Interviewer: Which surface of the target does the binder cover?

Designer: In the models, a strand and the helical surface beside it, on a PqqD family chaperone of lasso peptide biosynthesis from Nocardiopsis alba. The binder is a nanobody. All structures and changes in binding here come from prediction, not measurement.

Interviewer: The target sequence is MEFIDDTSIISTETEDGIVLLDQRKGVYWHLNGTAAEILRSLREDGDRDVAVAEIRDRYGIDESRARNDVEDLIRSLESVGVLRR

The starting nanobody is QVQLQESGGGLVQAGGSLRLSCAASGSPVRSLIVGWYRQAPGKQRELVAVILLQISGYADSVKGRFTISRDNAKNTVYLQMDSLRPEDTAVYYCNARDDDPGDDDYWGQGTQVTVSS

In silico complex, binder last:
């Protein structure tokens, strides 16, 4: 799991979450709530299992739901070109 | 087979608001990449907003003014358009596709939005 070069994607914290600006495409992506927390965890450690544990504990949800949320965000970011395969 | 029906277009004064709806049938919207595109006369169709799972994306031209959202229970995607400007005048189209390469896109018939000064 690798983020696209940071000169192409600019990240900004907002009141409601994280905004990612894709300078190549002129599009910005908004992540809120759990999605923003997952992204923060992945950027800090780069480990899916760490993110799952953190989200599980932070939101008091079971591990399978936390894992689905983490995997869904990763898939979304890959689909829109923020993460490399 | 996915079918998409847009609604909510109309005539509004600059500074006003409209909410567009895209009601889907044939597949859950939560499993689709759903987007709003617009086309003004003499211009190419352009992406306005897109929603995929937990993220939403916007063209720079609508940043801070438009919000895309999804209601899974109603199988509907919305585009809330605030602070409308005359340059937002266009036919707005809903588009849906799955993440599977080679699958066709699905388009609605479009809904006209006209913003008068």
């Amino acid at each position: 799991m690798e983020f696209i070069d940071d000169t192409s994607i600019i990240s900004t914290e907002t009141e409601d979450g994280i905004v990612l600006l894709d300078q190549r495409k002129g599009v910005y992506w908004h992540l809120n709530g759990t999605a923003a927390e997952i992204l923060r965890s992945l950027r800090e450690d780069g480990d899916r299992d760490v993110a799952v544990a953190e989200i599980r504990d932070r939101y008091g949800i079971d591990e399978s739901r936390a894992r689905n949320d983490v995997e869904d965000l990763i898939r979304s970011l890959e689909s829109v070109g923020v993460l490399r395969r | 087979q996915v079918q998409l029906q847009e609604s909510g277009g109309g005539l509004v004064q600059a500074g006003g608001s409209l909410r567009l709806s895209c009601a889907a049938s044939g597949s859950p919207v939560r499993s689709l990449i759903v987007g709003w595109y617009r086309q003004a006369p003499g211009k190419q169709r352009e992406l306005v907003a897109v929603i995929l799972l937990q993220i939403s994306g916007y063209a720079d031209s609508v940043k801070g003014r438009f919000t895309i959202s999804r209601d899974n229970a109603k199988n509907t995607v919305y585009l809330q358009m605030d602070s409308l400007r005359p340059e937002d005048t266009a036919v707005y189209y809903c588009n849906a596709r799955d993440d599977d390469p080679g699958d066709d896109d699905y388009w609605g018939q479009g809904t006209q939005v006209t913003v008068s000064s």

Numbering runs sequentially along each chain, without an antibody scheme. What happens with L52Y, G57R and Y58V, all in CDR2?

Designer: The modelled interaction gets weaker. The starting nanobody has no reliable placement on the target, and neither does this design, so contacts cannot explain the difference. The start remains the template, the best design so far, on which each new one is built.

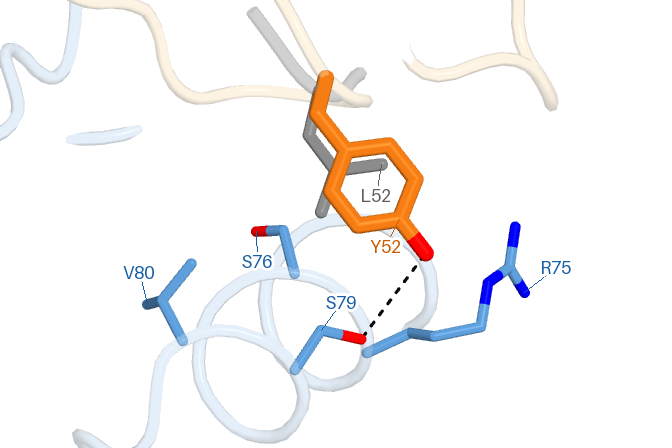
L52Y near target Arg75, Ser76, Ser79 and Val80, with the old side chain gray, the new one orange and target residues blue. Each close-up shows one of several predicted models, with close polar atoms joined by dashes; the text follows the consensus of the predictions, so the two can differ.

Interviewer: And L53G, Q54T and S56I, in the same loop?

Designer: They are predicted to impair binding. The loop loses a leucine side chain and gains two residues branched near the backbone, but its position stays uncertain, so no cause can be singled out.

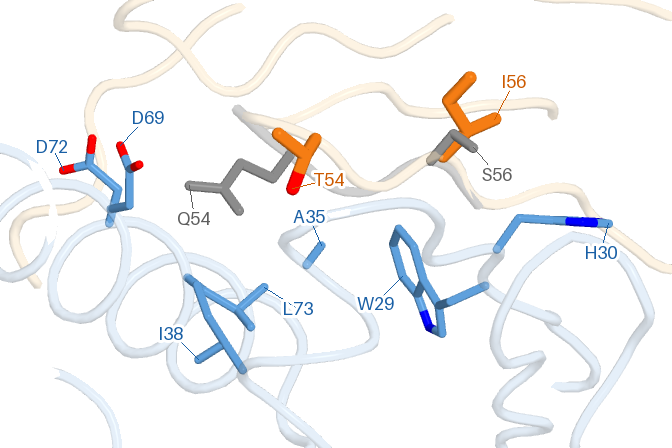
Q54T and S56I near target Trp29, His30, Asp72 and Leu73.

Interviewer: What about two aromatic substitutions, G57Y and Y58W?

Designer: The modelled interface deteriorates. Large rings can bury plenty of surface if there is room for them, but these bring no settled binding mode.

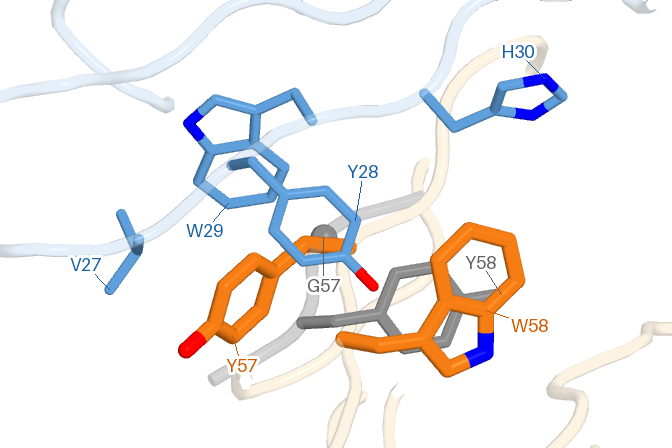
G57Y and Y58W beside target Val27, Tyr28, Trp29 and His30.

Interviewer: What does Q54G do alone?

Designer: It is predicted to impair binding. Glycine removes a polar side chain and frees the backbone, which may be unhelpful, though there are no dependable contacts to test that against.

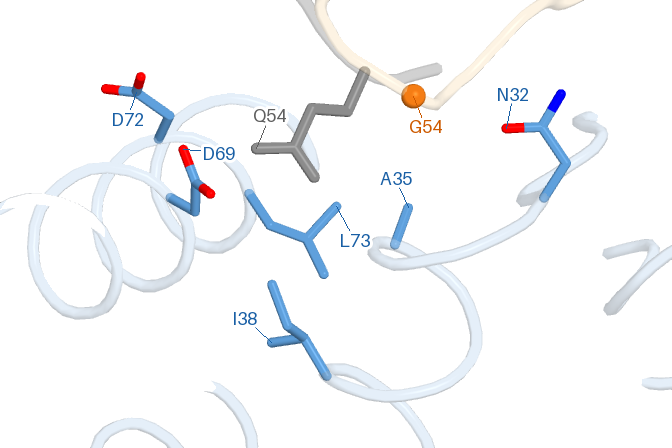
Q54G near target Ala35, Asp69, Asp72 and Leu73.

Interviewer: And L52V, also in CDR2?

Designer: The modelled interaction gets stronger, and this becomes the template. The nanobody now has a defined position, with the backbone of its Val52 hydrogen bonding to target Ser76. Leucine has the same backbone, so I infer that the shorter side chain helps the loop settle against the helix.

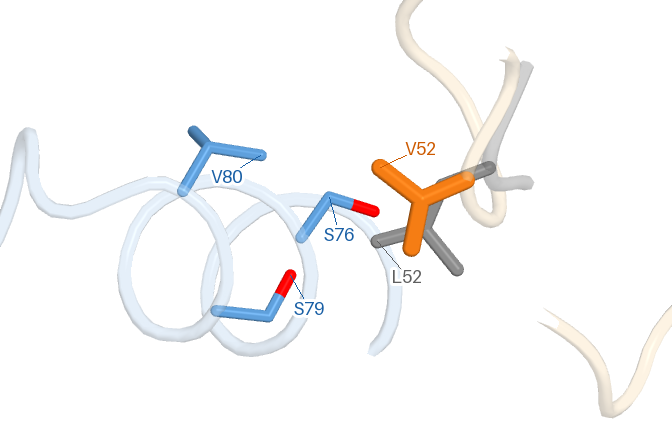
L52V beside target Ser76, Ser79 and Val80.

Interviewer: How do V50K and G57V fare on that template?

Designer: The modelled interface deteriorates sharply. In CDR2, Val50 rests against target Trp29, while Gly57 just grazes target Val27, Tyr28 and Trp29. After the substitutions, the nanobody cannot be placed reliably. Lysine puts a charge at a hydrophobic contact and valine adds bulk beside the strand, so either could be responsible.

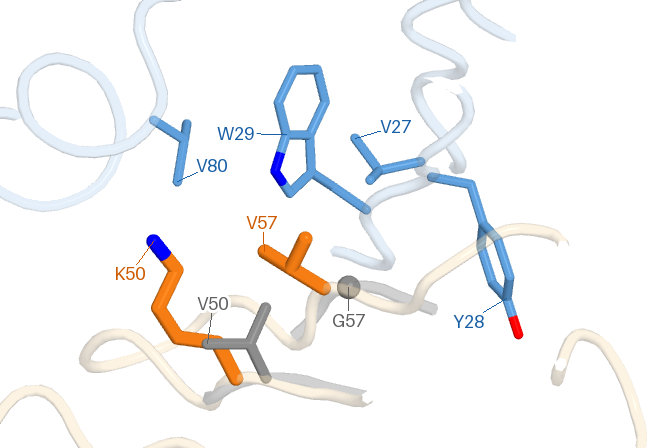
V50K and G57V near target Val27, Tyr28, Trp29 and Val80.

Interviewer: What comes of L53P, I55P and G57D?

Designer: They are predicted to impair binding severely. In the template, the binder's Leu53 lies against target Asp72, Arg75 and Ser76. Its Ile55 nestles among target Trp29, Leu31, Ser76 and Val80, bridging strand and helix. The variant has no clear binding mode. Prolines restrict the backbone and remove its hydrogen bond donors, although the aspartate may contribute too.

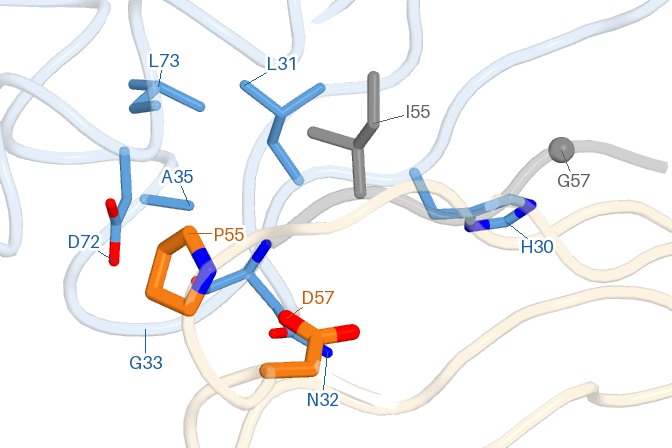
I55P and G57D overlaid on the earlier design's pose, near target His30, Leu31, Asp72 and Leu73.

Interviewer: What about G57L by itself?

Designer: The modelled interaction gets much weaker. Glycine's light touch on the target strand gives way to an uncertain placement of the whole nanobody. A residue with little contact can still matter: this position probably needs glycine's small size or its backbone freedom.

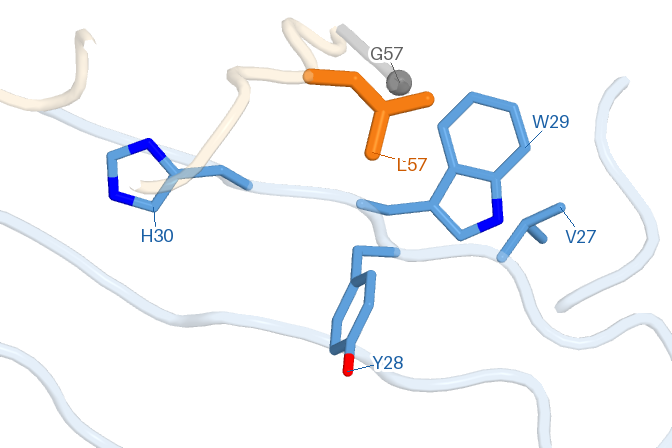
G57L beside target Val27, Tyr28, Trp29 and His30.

Interviewer: Suppose R30F in CDR1 is combined with L53R and I55T.

Designer: The modelled interface deteriorates greatly. The binder's Arg30 has no consistent contact to give up, whereas Leu53 and Ile55 both press on the target, and the defined arrangement disappears. I suspect the replacement of those hydrophobic side chains with polar ones, but the effects are not separated.

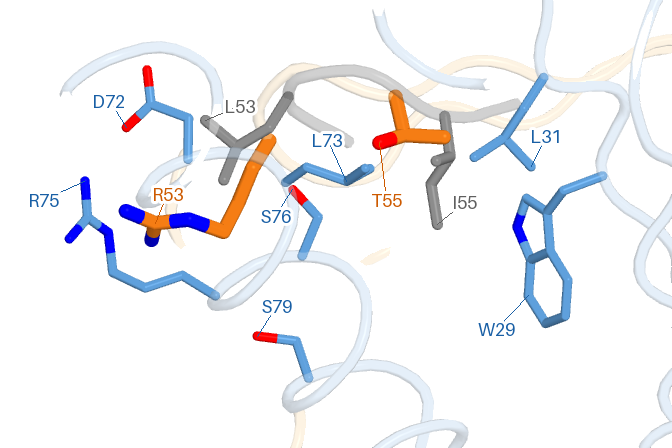
L53R and I55T among target Trp29, Leu31, Asp72, Arg75 and Ser76.

Interviewer: And L53Q alone?

Designer: It is predicted to impair binding heavily. Leucine's packing on target Asp72, Arg75 and Ser76 is replaced by no trustworthy placement. Those polar neighbours might seem to invite glutamine, but polar residues also have carbon atoms to pack against, and leucine apparently suits that surface better.

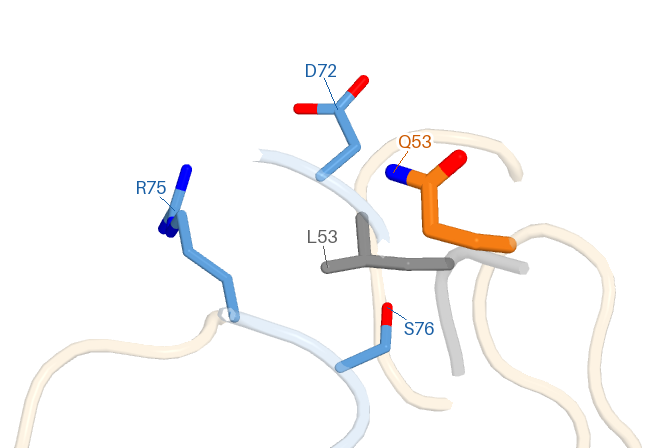
L53Q beside target Asp72, Arg75 and Ser76.

Interviewer: How about Q54L, I55V and G57V?

Designer: The modelled interaction becomes far weaker. The binder's Gln54 hydrogen bonds to the backbone of target Asp69, packs against Asp72 and Leu73, and uses its own backbone to bond with Ser76. Leucine cannot make the side-chain bond, valine shortens the hydrophobic reach at 55, and 57 loses its glycine. Any of these could explain why the variant finds no firm position.

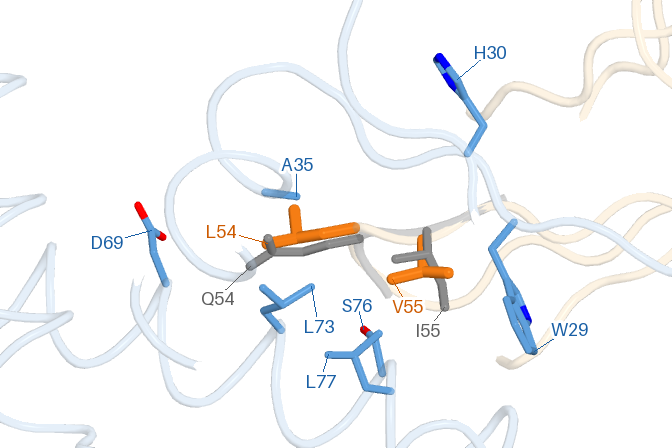
Q54L and I55V near target Trp29, Ala35, Asp69, Leu73 and Ser76.

Interviewer: What do Q54E and S56T do in CDR2?

Designer: The modelled interface deteriorates. Glu54 touches target Ala35 in place of glutamine's contacts, while Thr56 keeps serine's backbone-to-backbone hydrogen bond with target His30. The binder's Asp99 gains a salt bridge to target Arg75, but its Val52 loses the bond to Ser76, and its Leu53 comes off Arg75 and Ser76. Repulsion between the glutamate and target Asp69 and Asp72 may be shifting the loop.

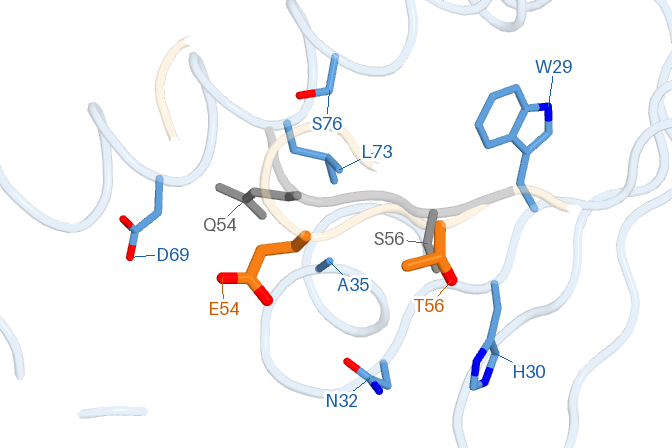
Q54E and S56T near target His30, Ala35, Asp69 and Ser76.

Interviewer: And Q54S?

Designer: It is predicted to impair binding. Ser54 keeps the backbone bond to target Ser76 and adds one from its hydroxyl, but gives up the bond to Asp69 and the packing on Asp72 and Leu73. Here that seems a poor exchange, so the L52V design remains the template.

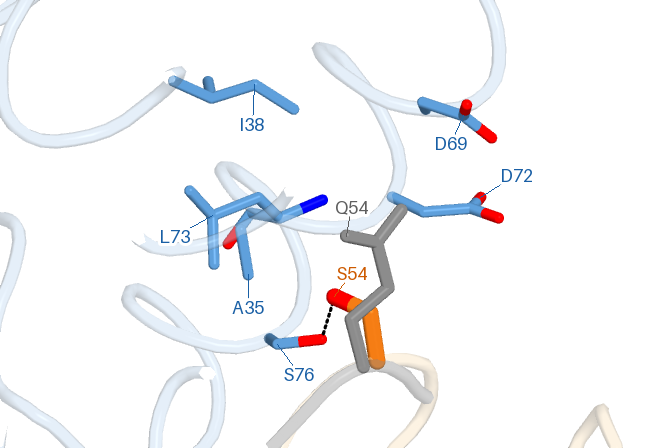
Q54S near target Asp69, Asp72, Leu73 and Ser76.

Interviewer: What happens with L53R, I55T and A59V, all in CDR2?

Designer: The modelled interaction weakens drastically. The binder's Ala59 only brushes target Gly26 and Tyr28, while Leu53 and Ile55 make substantial contacts, and again no reliable placement survives. L53R and I55T recur from an earlier design, which points toward that pair without distinguishing between them.

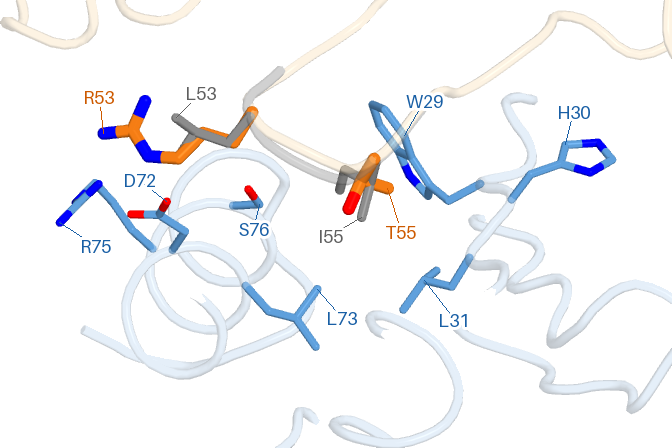
L53R and I55T overlaid on the earlier design's pose, near target Trp29, Leu31, Asp72 and Arg75.

Interviewer: What about Y58E with A59V?

Designer: The pair is predicted to improve binding and joins L52V in the template. The binder's Tyr58 packs on target Tyr28 and His30 and bonds backbone to backbone with Tyr28. Glu58 keeps that bond and the His30 packing, and adds a hydrogen bond to His30. Val59 lightly touches target Gly26 and Val27. Meanwhile, the binder's framework Asp60 gains packing and a hydrogen bond with target Tyr28, perhaps because the departing ring leaves room. Neither substitution can take sole credit.

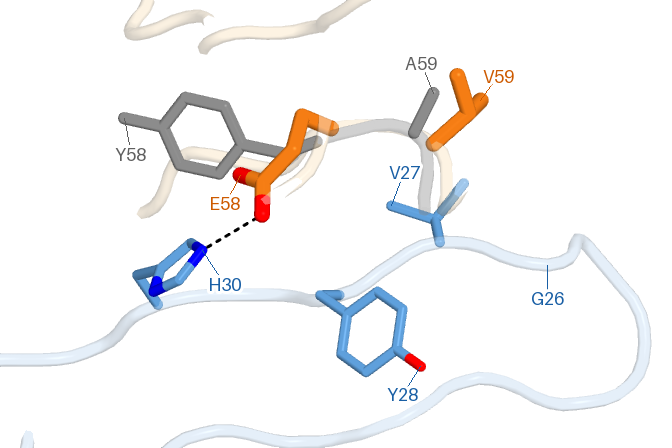
Y58E and A59V along target Gly26, Val27, Tyr28 and His30.

Interviewer: How does I55N fare?

Designer: The modelled interface deteriorates dramatically. Isoleucine's contacts with target Trp29, Leu31, Ser76 and Val80 give way to an unresolved binding mode. Asparagine is similar in size but polar, and burying an amide without partners is costly. This single substitution suggests that the position needs a hydrophobic side chain.

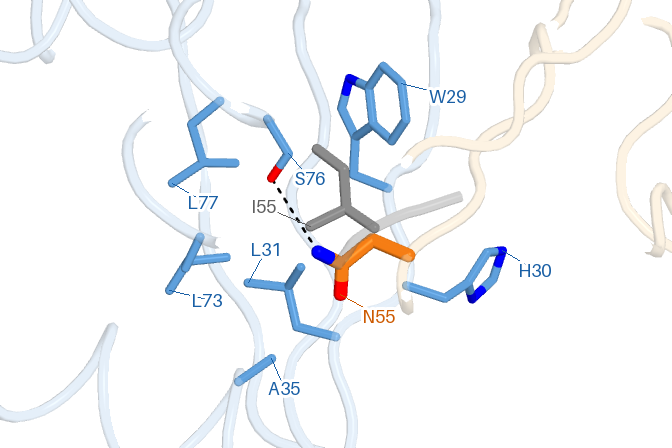
I55N among target Trp29, Leu31, Leu73 and Ser76.

Interviewer: And I55P and E58N, with D99N in CDR3?

Designer: They are predicted to impair binding greatly, and the nanobody's position becomes uncertain. The substitutions replace the binder's hydrophobic Ile55, the Glu58 that bonds to target His30, and an Asp99 that scarcely reaches target Ser79. The proline is a likely cause, given the sensitivity of position 55, but it is not isolated.

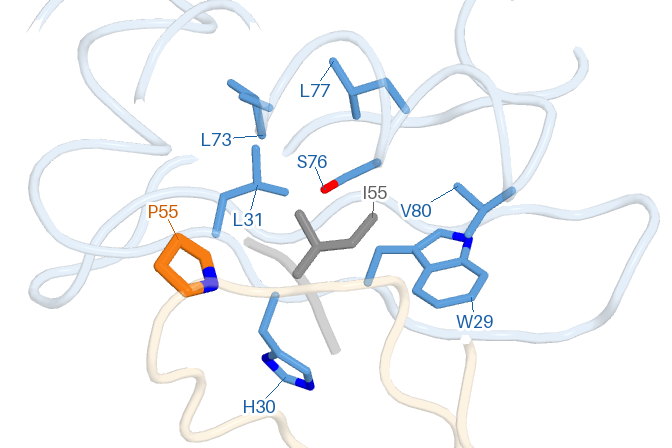
I55P overlaid on the earlier design's pose, near target Trp29, Leu31, Ser76 and Val80.

Interviewer: What about Q54S, S56T and D99I?

Designer: The modelled interaction gets stronger, and all three are carried forward. In the template, the binder's Gln54 packs on target Asp72 and has its backbone bond to Ser76, but no longer bonds to Asp69. Ser54 trades that packing for a hydroxyl bond to Ser76. Thr56 preserves the backbone bond with target His30. Ile99 lies against target Arg75, where aspartate only skimmed Ser79.

Q54S alone is unfavorable on the earlier template, and so is S56T paired with Q54E. The new CDR3 packing may make the difference, or glutamine may now have less to lose.

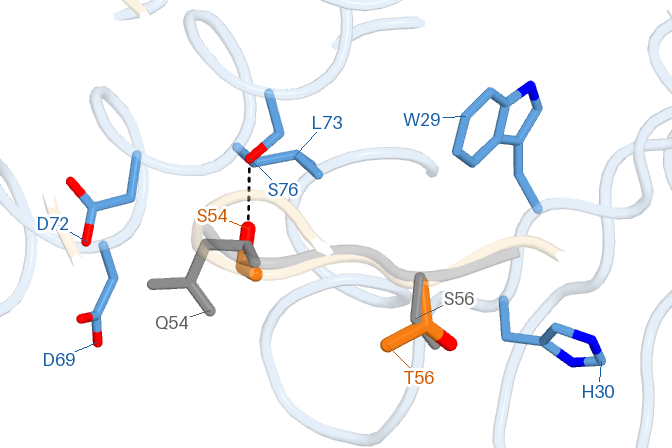
Q54S and S56T near target Trp29, His30, Asp72 and Ser76.

Interviewer: Which design is best overall?

Designer: That one, carrying L52V, Q54S, S56T, Y58E, A59V and D99I. It has a confidently modelled interface and is predicted to bind far better than the start.

Its sequence is QVQLQESGGGLVQAGGSLRLSCAASGSPVRSLIVGWYRQAPGKQRELVAVIVLSITGEVDSVKGRFTISRDNAKNTVYLQMDSLRPEDTAVYYCNARDIDPGDDDYWGQGTQVTVSS

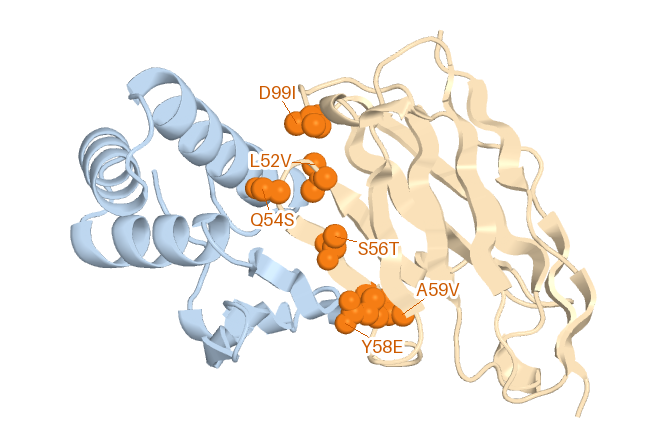
The final complex, with the target pale blue, the binder pale orange and side chains that differ from the start as orange spheres.

Interviewer: So what does this target want from a binder?

Designer: The predictions favor a CDR2 that spans strand and helix. On the binder, that means hydrophobic Ile55 among target Trp29, Leu31 and Val80, Val50 against Trp29, and Leu53 on the helix. Compact Val52 and a neutral polar residue at 54 hydrogen bond to target Ser76.

Along the strand, they favor backbone bonds from binder positions 56 and 58 to target His30 and Tyr28, with glycine between them at 57. In the best model, the binder's Glu58 also bonds to His30, its Asp60 and Lys63 meet Tyr28, and its CDR3 holds target Arg75 through Ile99 packing and an Asp100 salt bridge.

They disfavor polar replacements at binder positions 53 and 55, and a bulky side chain at 57. Prolines in CDR2, lysine at 50 and glutamate at 54 also look unfavorable, though that evidence comes only from combined substitutions.